# Editing a nanobody against YbeY

The target is the rRNA maturation RNase YbeY from the Patescibacteria group.

Target sequence: MAQINIPIFVESRYKVNRKKIKNAVEEVLVSQGVNSPSEVSIAIVGDRKMRSLSKKYKGEDKTRNVLSFSQTEGESIDNPEQILRLGDIVISYPVVIKEAARDEVLVDDKVNELVQHGLFHLLGVHHE

Starting nanobody, numbered sequentially along the chain: EVQLVESGGGLVQAGGSLRLSCVASGITIESLPLAWYRQPPGNERDWVATINGDSTYYADSVKGRFTVSRDNAKNTLYLQMNSLEPEDTATYYCWDLQRNIWGQGTLVTVSS

Predicted complex (target, then binder):
């Protein structure tokens, strides 16, 4: 696997398993044949921040669980050190909790599910 | 070792109230996502209520009648159940959604 940068921001009141998130991202990138040095950012936020972001970008996703913002356009390839910036994935933690409880799945598993869903969206692949 | 222990179940008449407790040991509940589930006799387990931080969520079937809360000083999760109906009869469980730790359950029986 080429160098993968996965900056993860989590609002201080929430807890996530950063190692599991990184593994979930790498799993998708490997499965989709992404071998270039890459970056994808993950942000795990509350409902207020998610609603603000959803309004600003006119809700590509529904009003709830994940937003993804592609950044793969227009990059020059004449610099071999350039990192492919796939984009940003924003996840609502309150919605994670609600869905995890309703579906009787662990929080970290639901987070990883939403991370992978967002990443498939950034790669232009409909996973489900 | 982390444990969750439910208590407070029992027999109650329809229209009555009960408060269930879930005492945690080995972990501090203050920031944990915790949930109440119930399993009616002969049926699958259903989600009842969830608490995380200051946020609470309820299944439609209990909204307005049940209240989930916690007391951080006692390291205890509560489920206040009001206006109980026979359909609320079940074994009630608390669940730590991050660590996959379940309590043993406490039986609530609501008689007509």

All structures and binding changes here are computational predictions, with no measurement to confirm them.

## Variant 1

Asn52→Lys + Leu97→Phe + Gln98→Gly, made in the starting nanobody, is predicted to impair binding severely. Originally, Asn52 rests on target Ile97, Leu97 nestles against target Ala100, Ala101 and Val107, and Gln98 hydrogen-bonds to target Lys15 and Tyr93. Phenylalanine may be too bulky and glycine has no side chain to bond with, but the variant cannot be placed reliably. The starting design remains the template.

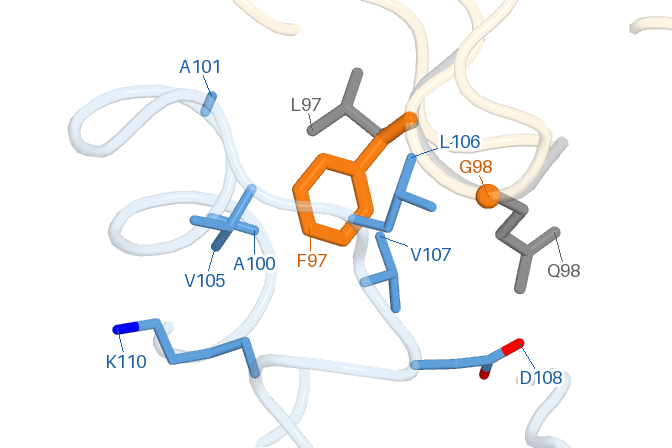
Leu97→Phe + Gln98→Gly overlaid on the template's pose, with old side chains gray, new ones orange and target residues, including Ala100, Ala101 and Val107, blue. Each close-up shows one of several predicted models, with close polar atoms joined by dashes; the text counts only contacts that most of the models share.

## Variant 2

Ser31→Asn + Leu34→Ile + Asn52→Gln ranks better than the template. In CDR2, the longer Gln52 keeps the contact with target Ile97 and also reaches target Tyr93. In CDR1, residue 31 grazes target Arg13 instead of Lys15, and residue 34 still has no lasting contact. Glutamine's reach is a plausible cause, though no edit is isolated. This variant becomes the template.

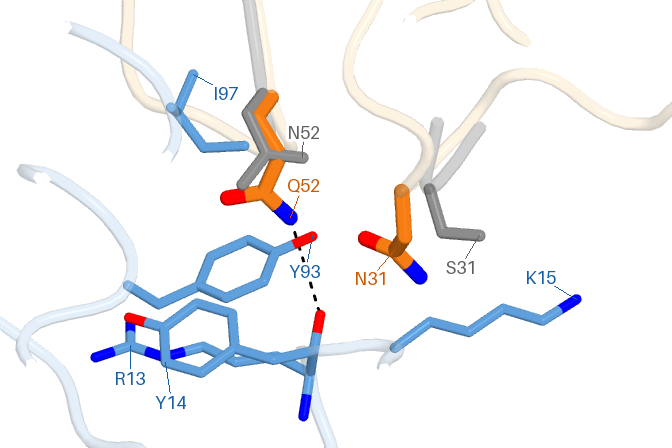
Asn52→Gln + Ser31→Asn beside target Arg13, Lys15, Tyr93 and Ile97.

## Variant 3

With Pro33→Asp + Asp96→Ser + Leu97→Ala, the modelled interaction gets much weaker. Template Pro33 lies against target Ile97 and Val107, and Leu97 shares that nonpolar patch. No dependable pose emerges. Adding a charge here while trimming leucine to alanine probably spoils the hydrophobic fit.

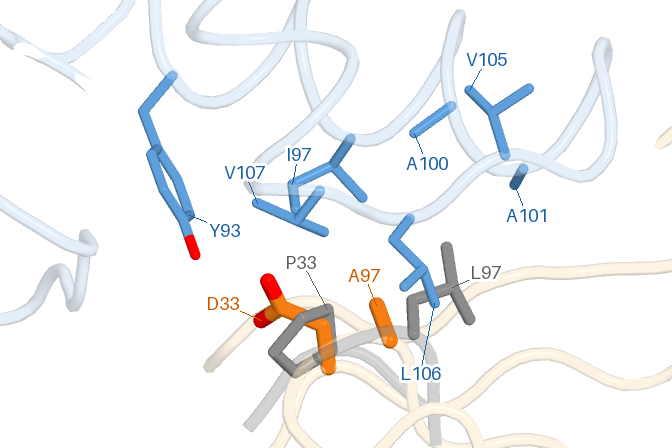
Leu97→Ala + Pro33→Asp overlaid on the template's pose, near target Ile97, Ala100 and Val107.

## Variant 4

Asn31→Val + Leu97→Lys + Gln98→Tyr is far less likely to bind, by the model. Its placement is uncertain, but lysine would bring a charge to the nonpolar surface that binder Leu97 covers. Tyrosine may also fail to reproduce Gln98's hydrogen bond to the backbone of target Lys15.

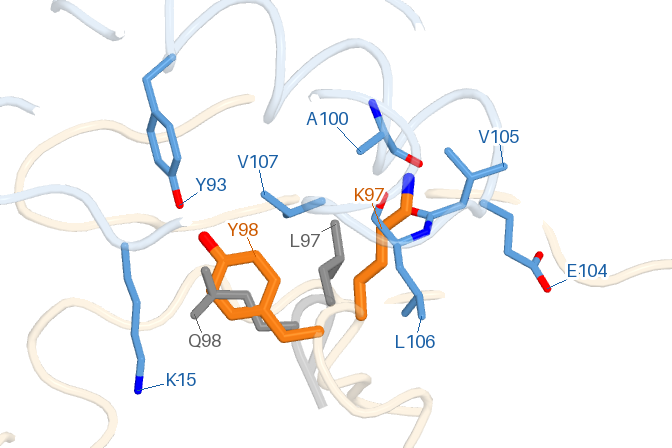
Gln98→Tyr + Leu97→Lys overlaid on the template's pose, near target Lys15, Ala100 and Val107.

## Variant 5

Tyr57→Gln + Gln98→Trp + Asn100→Leu ranks far worse. In the template, Tyr57 covers target Ile97 and Lys98, Gln98 bonds to target Lys15, and Asn100 leans on target Leu106. All these contacts are at risk together, and without a trustworthy pose their effects cannot be separated.

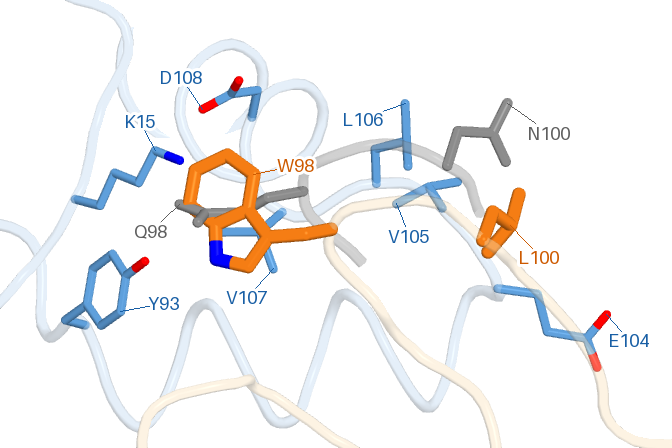
Gln98→Trp + Asn100→Leu with target Lys15, Tyr93 and Leu106.

## Variant 6

Pro33→Leu + Gln98→Glu + Arg99→Tyr is predicted to impair binding greatly. Replacing Arg99 removes a positive charge near target Lys15, which might seem helpful. However, glutamate lacks Gln98's amide hydrogen-bond donor, and leucine changes the shape facing target Ile97 and Val107. The model finds no settled arrangement to show which matters.

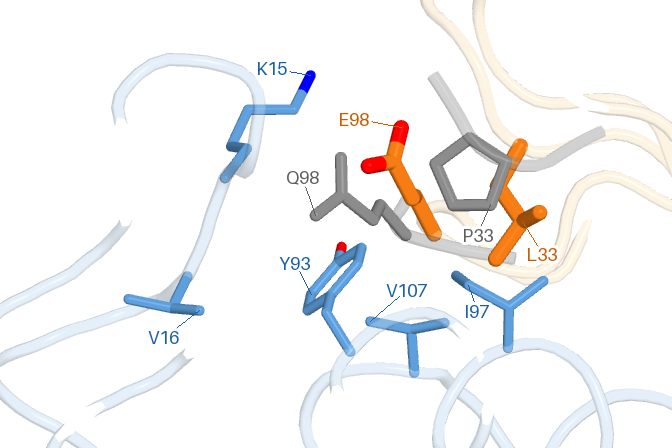
Gln98→Glu + Pro33→Leu with target Lys15, Ile97 and Val107.

## Variant 7

After Asp96→Leu + Leu97→Lys + Gln98→Leu, the modelled interaction is much weaker. Template Asp96 only brushes target Leu106, so its CDR3 neighbours seem likelier causes, although the pose is unresolved. Lysine again faces a hydrophobic patch, and leucine's side chain cannot hydrogen-bond to target Lys15.

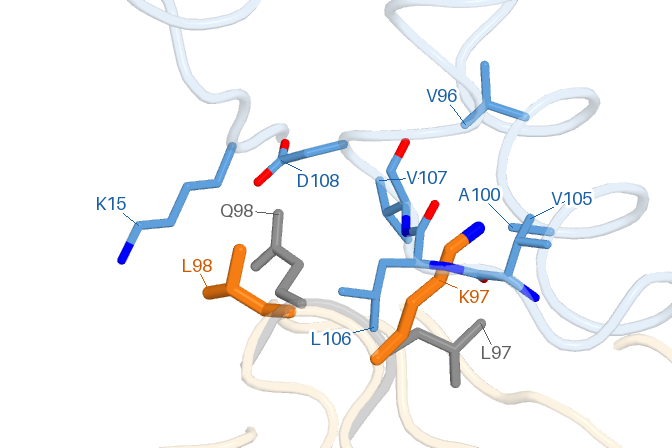
Leu97→Lys + Gln98→Leu overlaid on the template's pose, near target Lys15, Ala100 and Val107.

## Variant 8

Asn31→Gly + Asp54→Gly + Gln98→Gly ranks far worse. Residue 98 loses its hydrogen bond to target Lys15 and merely skims target Val107. Residue 31 loses its faint touch on target Arg13, while residue 54 has no stable contact either way. Both the missing bond and the extra loop flexibility of glycine could contribute.

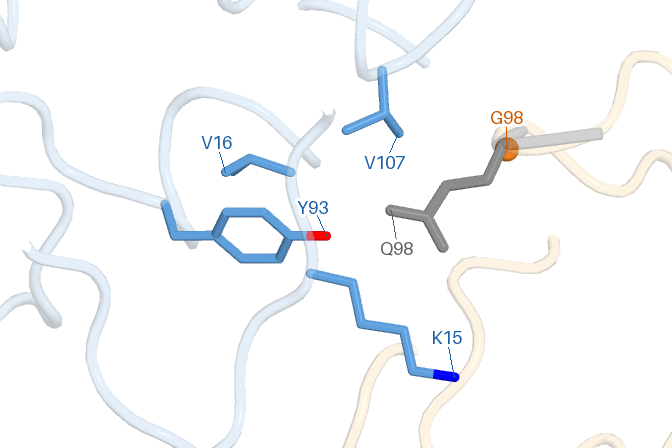
Gln98→Gly with target Lys15, Tyr93 and Val107.

## Variant 9

Thr50→Tyr + Tyr57→Leu + Asn100→Trp makes the nanobody much less likely to bind, by the model. Template Thr50 sits against target Ala101, and Asn100 against target Leu106. Large rings may crowd both spots, while leucine offers target Ile97 and Lys98 less surface than tyrosine. No reliable pose is available to check this.

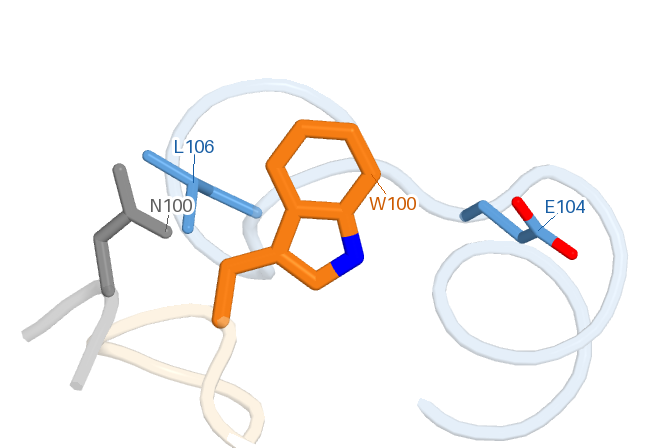
Asn100→Trp beside target Glu104 and Leu106.

## Variant 10

Thr50→Asn + Leu97→Trp + Asn100→Leu is predicted to impair binding sharply. Besides fitting against target Ala100 and Ala101, template Leu97 forms a backbone-to-backbone hydrogen bond with target Val107. Tryptophan's bulk could push those backbones apart, though the variant's geometry is uncertain and the other edits may contribute.

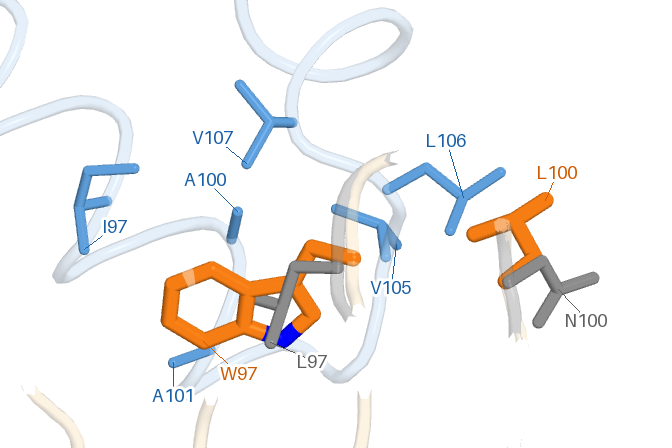
Leu97→Trp + Asn100→Leu overlaid on the template's pose, near target Ala101, Leu106 and Val107.

## Variant 11

The modelled interaction weakens greatly with Asn31→Tyr + Trp95→Phe + Asp96→Phe. Template Trp95 spans target loop residues Glu104, Val105 and Leu106, which a smaller ring may cover less well. The other edits add bulk where contact was marginal. No convincing complex results.

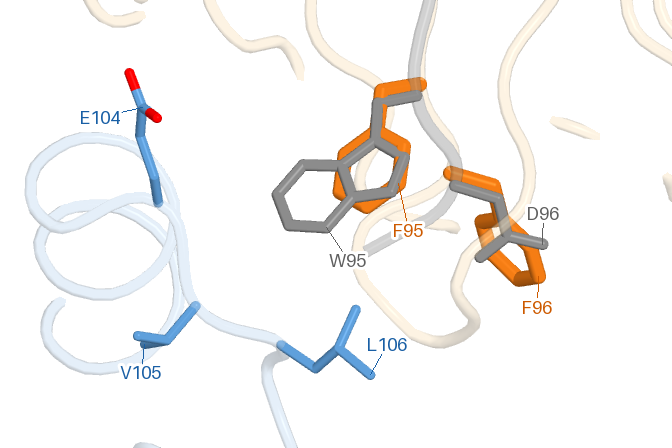
Trp95→Phe + Asp96→Phe with target Glu104, Val105 and Leu106.

## Variant 12

Tyr57→Glu + Arg99→Glu + Asn100→Ile ranks far worse. The like-charge pairing with target Lys15 disappears and Ile100 still meets target Leu106, but residue 57 lets go of target Ile97 and Lys98. Elsewhere, binder Leu97 loses its packing against target Ala100 and Val107, and binder Gln98 switches its hydrogen bond from target Lys15 to Tyr93. The lost packing may outweigh any electrostatic relief.

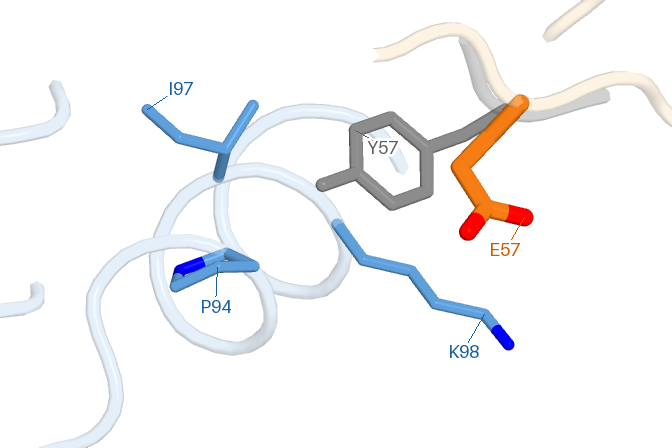
Tyr57→Glu with target Pro94, Ile97 and Lys98.

## Variant 13

Asn31→Thr + Thr50→Ala + Tyr57→Lys is much less likely to bind, by the model. Alanine offers target Ala101 less surface than threonine, and lysine puts a like charge where tyrosine lay against target Lys98. Both explanations are tentative, since the binder's position is poorly defined.

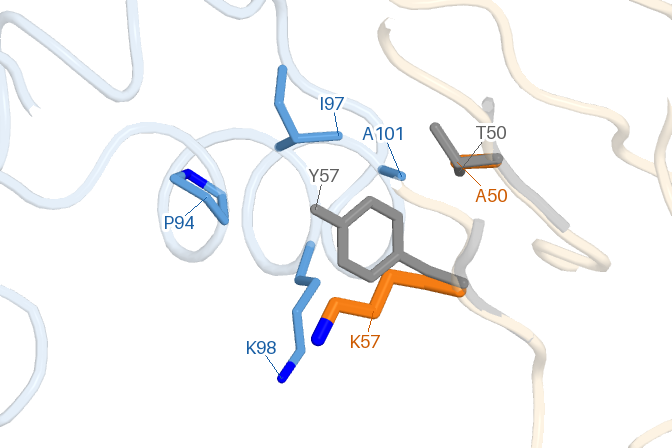
Tyr57→Lys + Thr50→Ala overlaid on the template's pose, near target Ile97, Lys98 and Ala101.

## Variant 14

Tyr57→Pro + Leu97→Lys + Asn100→Leu is predicted to impair binding heavily. The nanobody adopts a different pose. Lys97 forms a salt bridge with target Asp88 and a hydrogen bond with target Gln71, which Pro57 grazes. Leu100 meets target Ala43 and Val90 and makes a backbone hydrogen bond with target Lys49. These contacts apparently do not compensate for leaving the original patch.

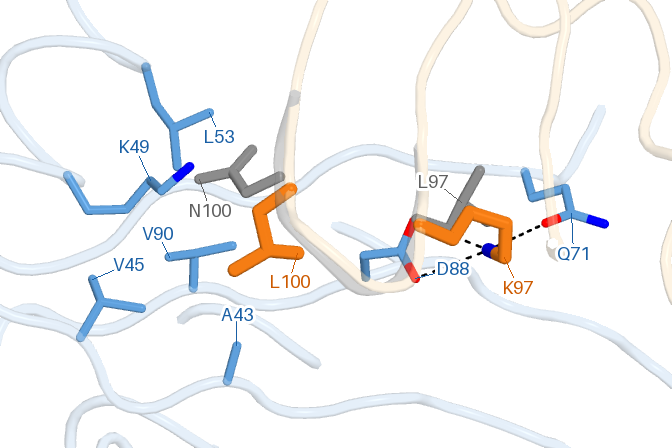
Leu97→Lys + Asn100→Leu with the template overlaid on the variant's pose, near target Ala43, Lys49, Gln71, Asp88 and Val90.

## Variant 15

With Pro33→Leu + Tyr57→Phe + Trp95→Tyr, the modelled interaction gets far weaker. The edits preserve nonpolar or aromatic character, yet yield no credible pose. Tyrosine may not match Trp95's coverage of target Glu104 to Leu106, or leucine may fit awkwardly against target Ile97 and Val107.

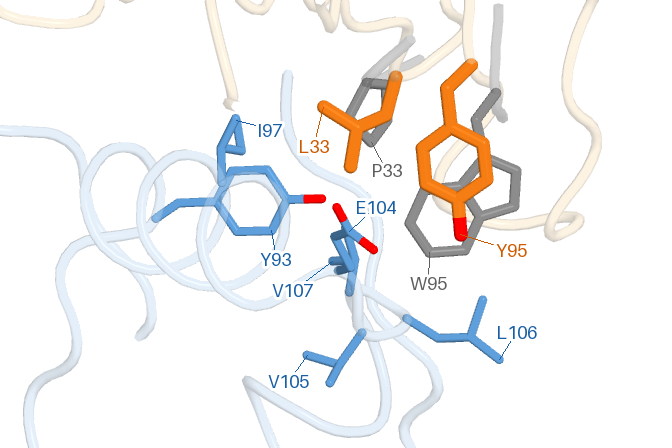
Pro33→Leu + Trp95→Tyr with target Ile97, Glu104, Leu106 and Val107.

## Variant 16

Tyr57→Asp + Leu97→Trp + Gln98→Met ranks much worse. Aspartate removes the ring lying on target Ile97 and Lys98, tryptophan may overfill leucine's space, and methionine lacks the amide that bonded to target Lys15. With the pose in doubt, any of these could be responsible.

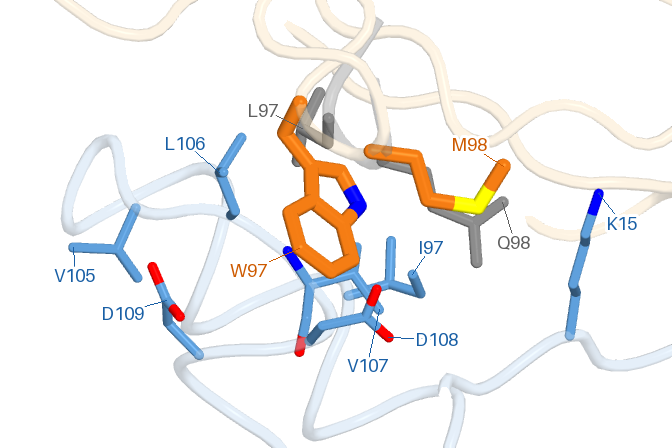
Leu97→Trp + Gln98→Met overlaid on the template's pose, near target Lys15, Ile97 and Val107.

## Variant 17

Pro33→Val + Thr50→Met + Trp95→Ile leaves the design far less likely to bind, by the model. Valine stays nonpolar opposite target Ile97 and Val107, but methionine needs more room beside target Ala101, and isoleucine lacks the broad ring that covered the target loop. The model cannot place the binder securely, so the cause remains open.

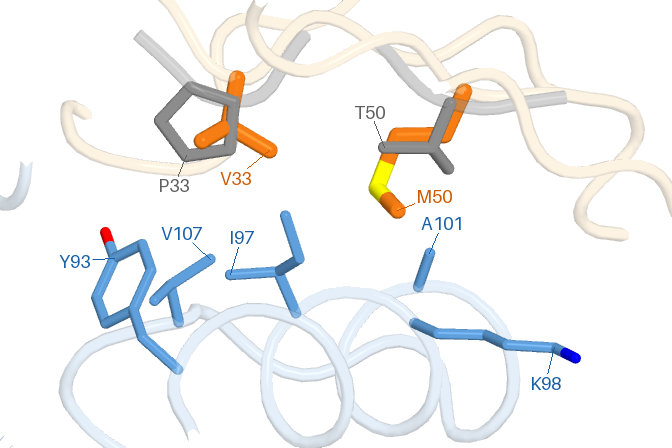
Pro33→Val + Thr50→Met with target Ile97, Ala101 and Val107.

## Variant 18

Leu32→Ser + Pro33→Ile + Tyr57→Leu is predicted to improve binding. Ile33 retains proline's contacts with target Ile97 and Val107 and adds target Tyr93. Leu57 keeps only target Lys98, and residue 32 still makes no persistent contact. Binder Gln52 loses its contact with target Tyr93, and binder Gln98 its bond to target Lys15.

Isoleucine may fill the hydrophobic patch well enough to offset these losses, but it is not tested alone. Leu33, Val33 and Leu57 all appeared in poorly ranked variants, so exact shape or accompanying edits probably matter. This variant becomes the template.

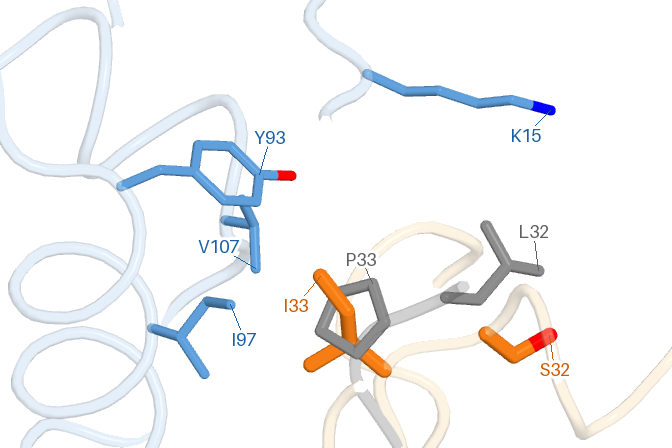
Pro33→Ile + Leu32→Ser with target Lys15, Tyr93, Ile97 and Val107.

## Variant 19

Thr50→Asp + Gln52→Trp + Asp96→Val ranks far worse than the new template. There, Thr50 lightly touches target Ile97 and Ala101, Gln52 rests on target Ile97, and Asp96 brushes target Leu106. A charge and a bulky ring beside this nonpolar helix face may be hard to accommodate, though no firm pose shows it. The template is kept.

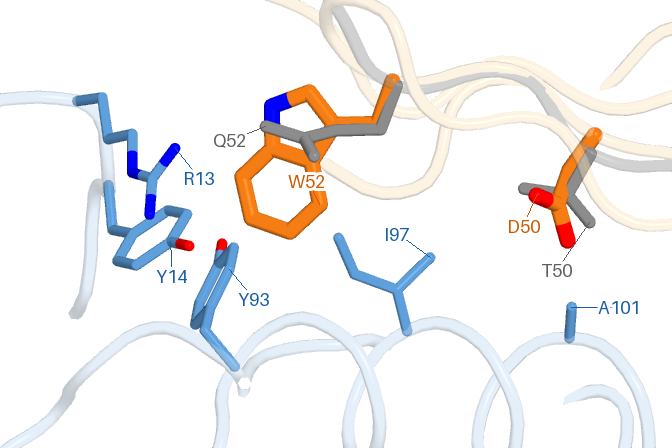
Gln52→Trp + Thr50→Asp overlaid on the template's pose, near target Tyr93, Ile97 and Ala101.

## Final design and target preferences

The best design is variant 18, which ranks far better than the start and carries Ser31→Asn + Leu32→Ser + Pro33→Ile + Leu34→Ile + Asn52→Gln + Tyr57→Leu.

Final sequence: EVQLVESGGGLVQAGGSLRLSCVASGITIENSIIAWYRQPPGNERDWVATIQGDSTLYADSVKGRFTVSRDNAKNTLYLQMNSLEPEDTATYYCWDLQRNIWGQGTLVTVSS

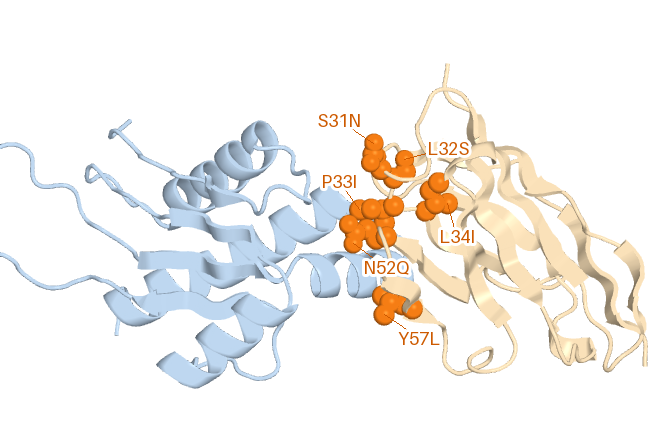
The final complex, with the target pale blue, the binder pale orange and side chains that differ from the start as orange spheres.

The predictions favor a binder that covers the target's helical face from Tyr93 to Arg102 and the adjoining stretch from Glu104 to Val107. Medium-sized aliphatic side chains suit the centre: binder Ile33 on target Tyr93, Ile97 and Val107, and binder Leu97 on target Ala100, Ala101 and Val107, with a backbone hydrogen bond to the last. Binder Trp95 lays a broad ring across the target loop, and binder Gln98 supplies an amide that bonds to target Tyr93. Binder Gln52, Leu57 and Asn100 add modestly sized, uncharged contacts with target Ile97, Lys98 and Leu106, respectively.

The unedited framework also contributes. Its Arg45 forms a salt bridge with target Glu104, and its aromatic Tyr37, Trp47 and Trp102 together cover target Ala101, Arg102 and Glu104.

The predictions disfavor variants that replace binder Trp95, Leu97, Gln98 or Asn100, put charges at binder positions 33, 50 or 57, or add large rings at 50 or 52. Because every edit comes with others, these preferences describe combinations, and no single residue's effect is established.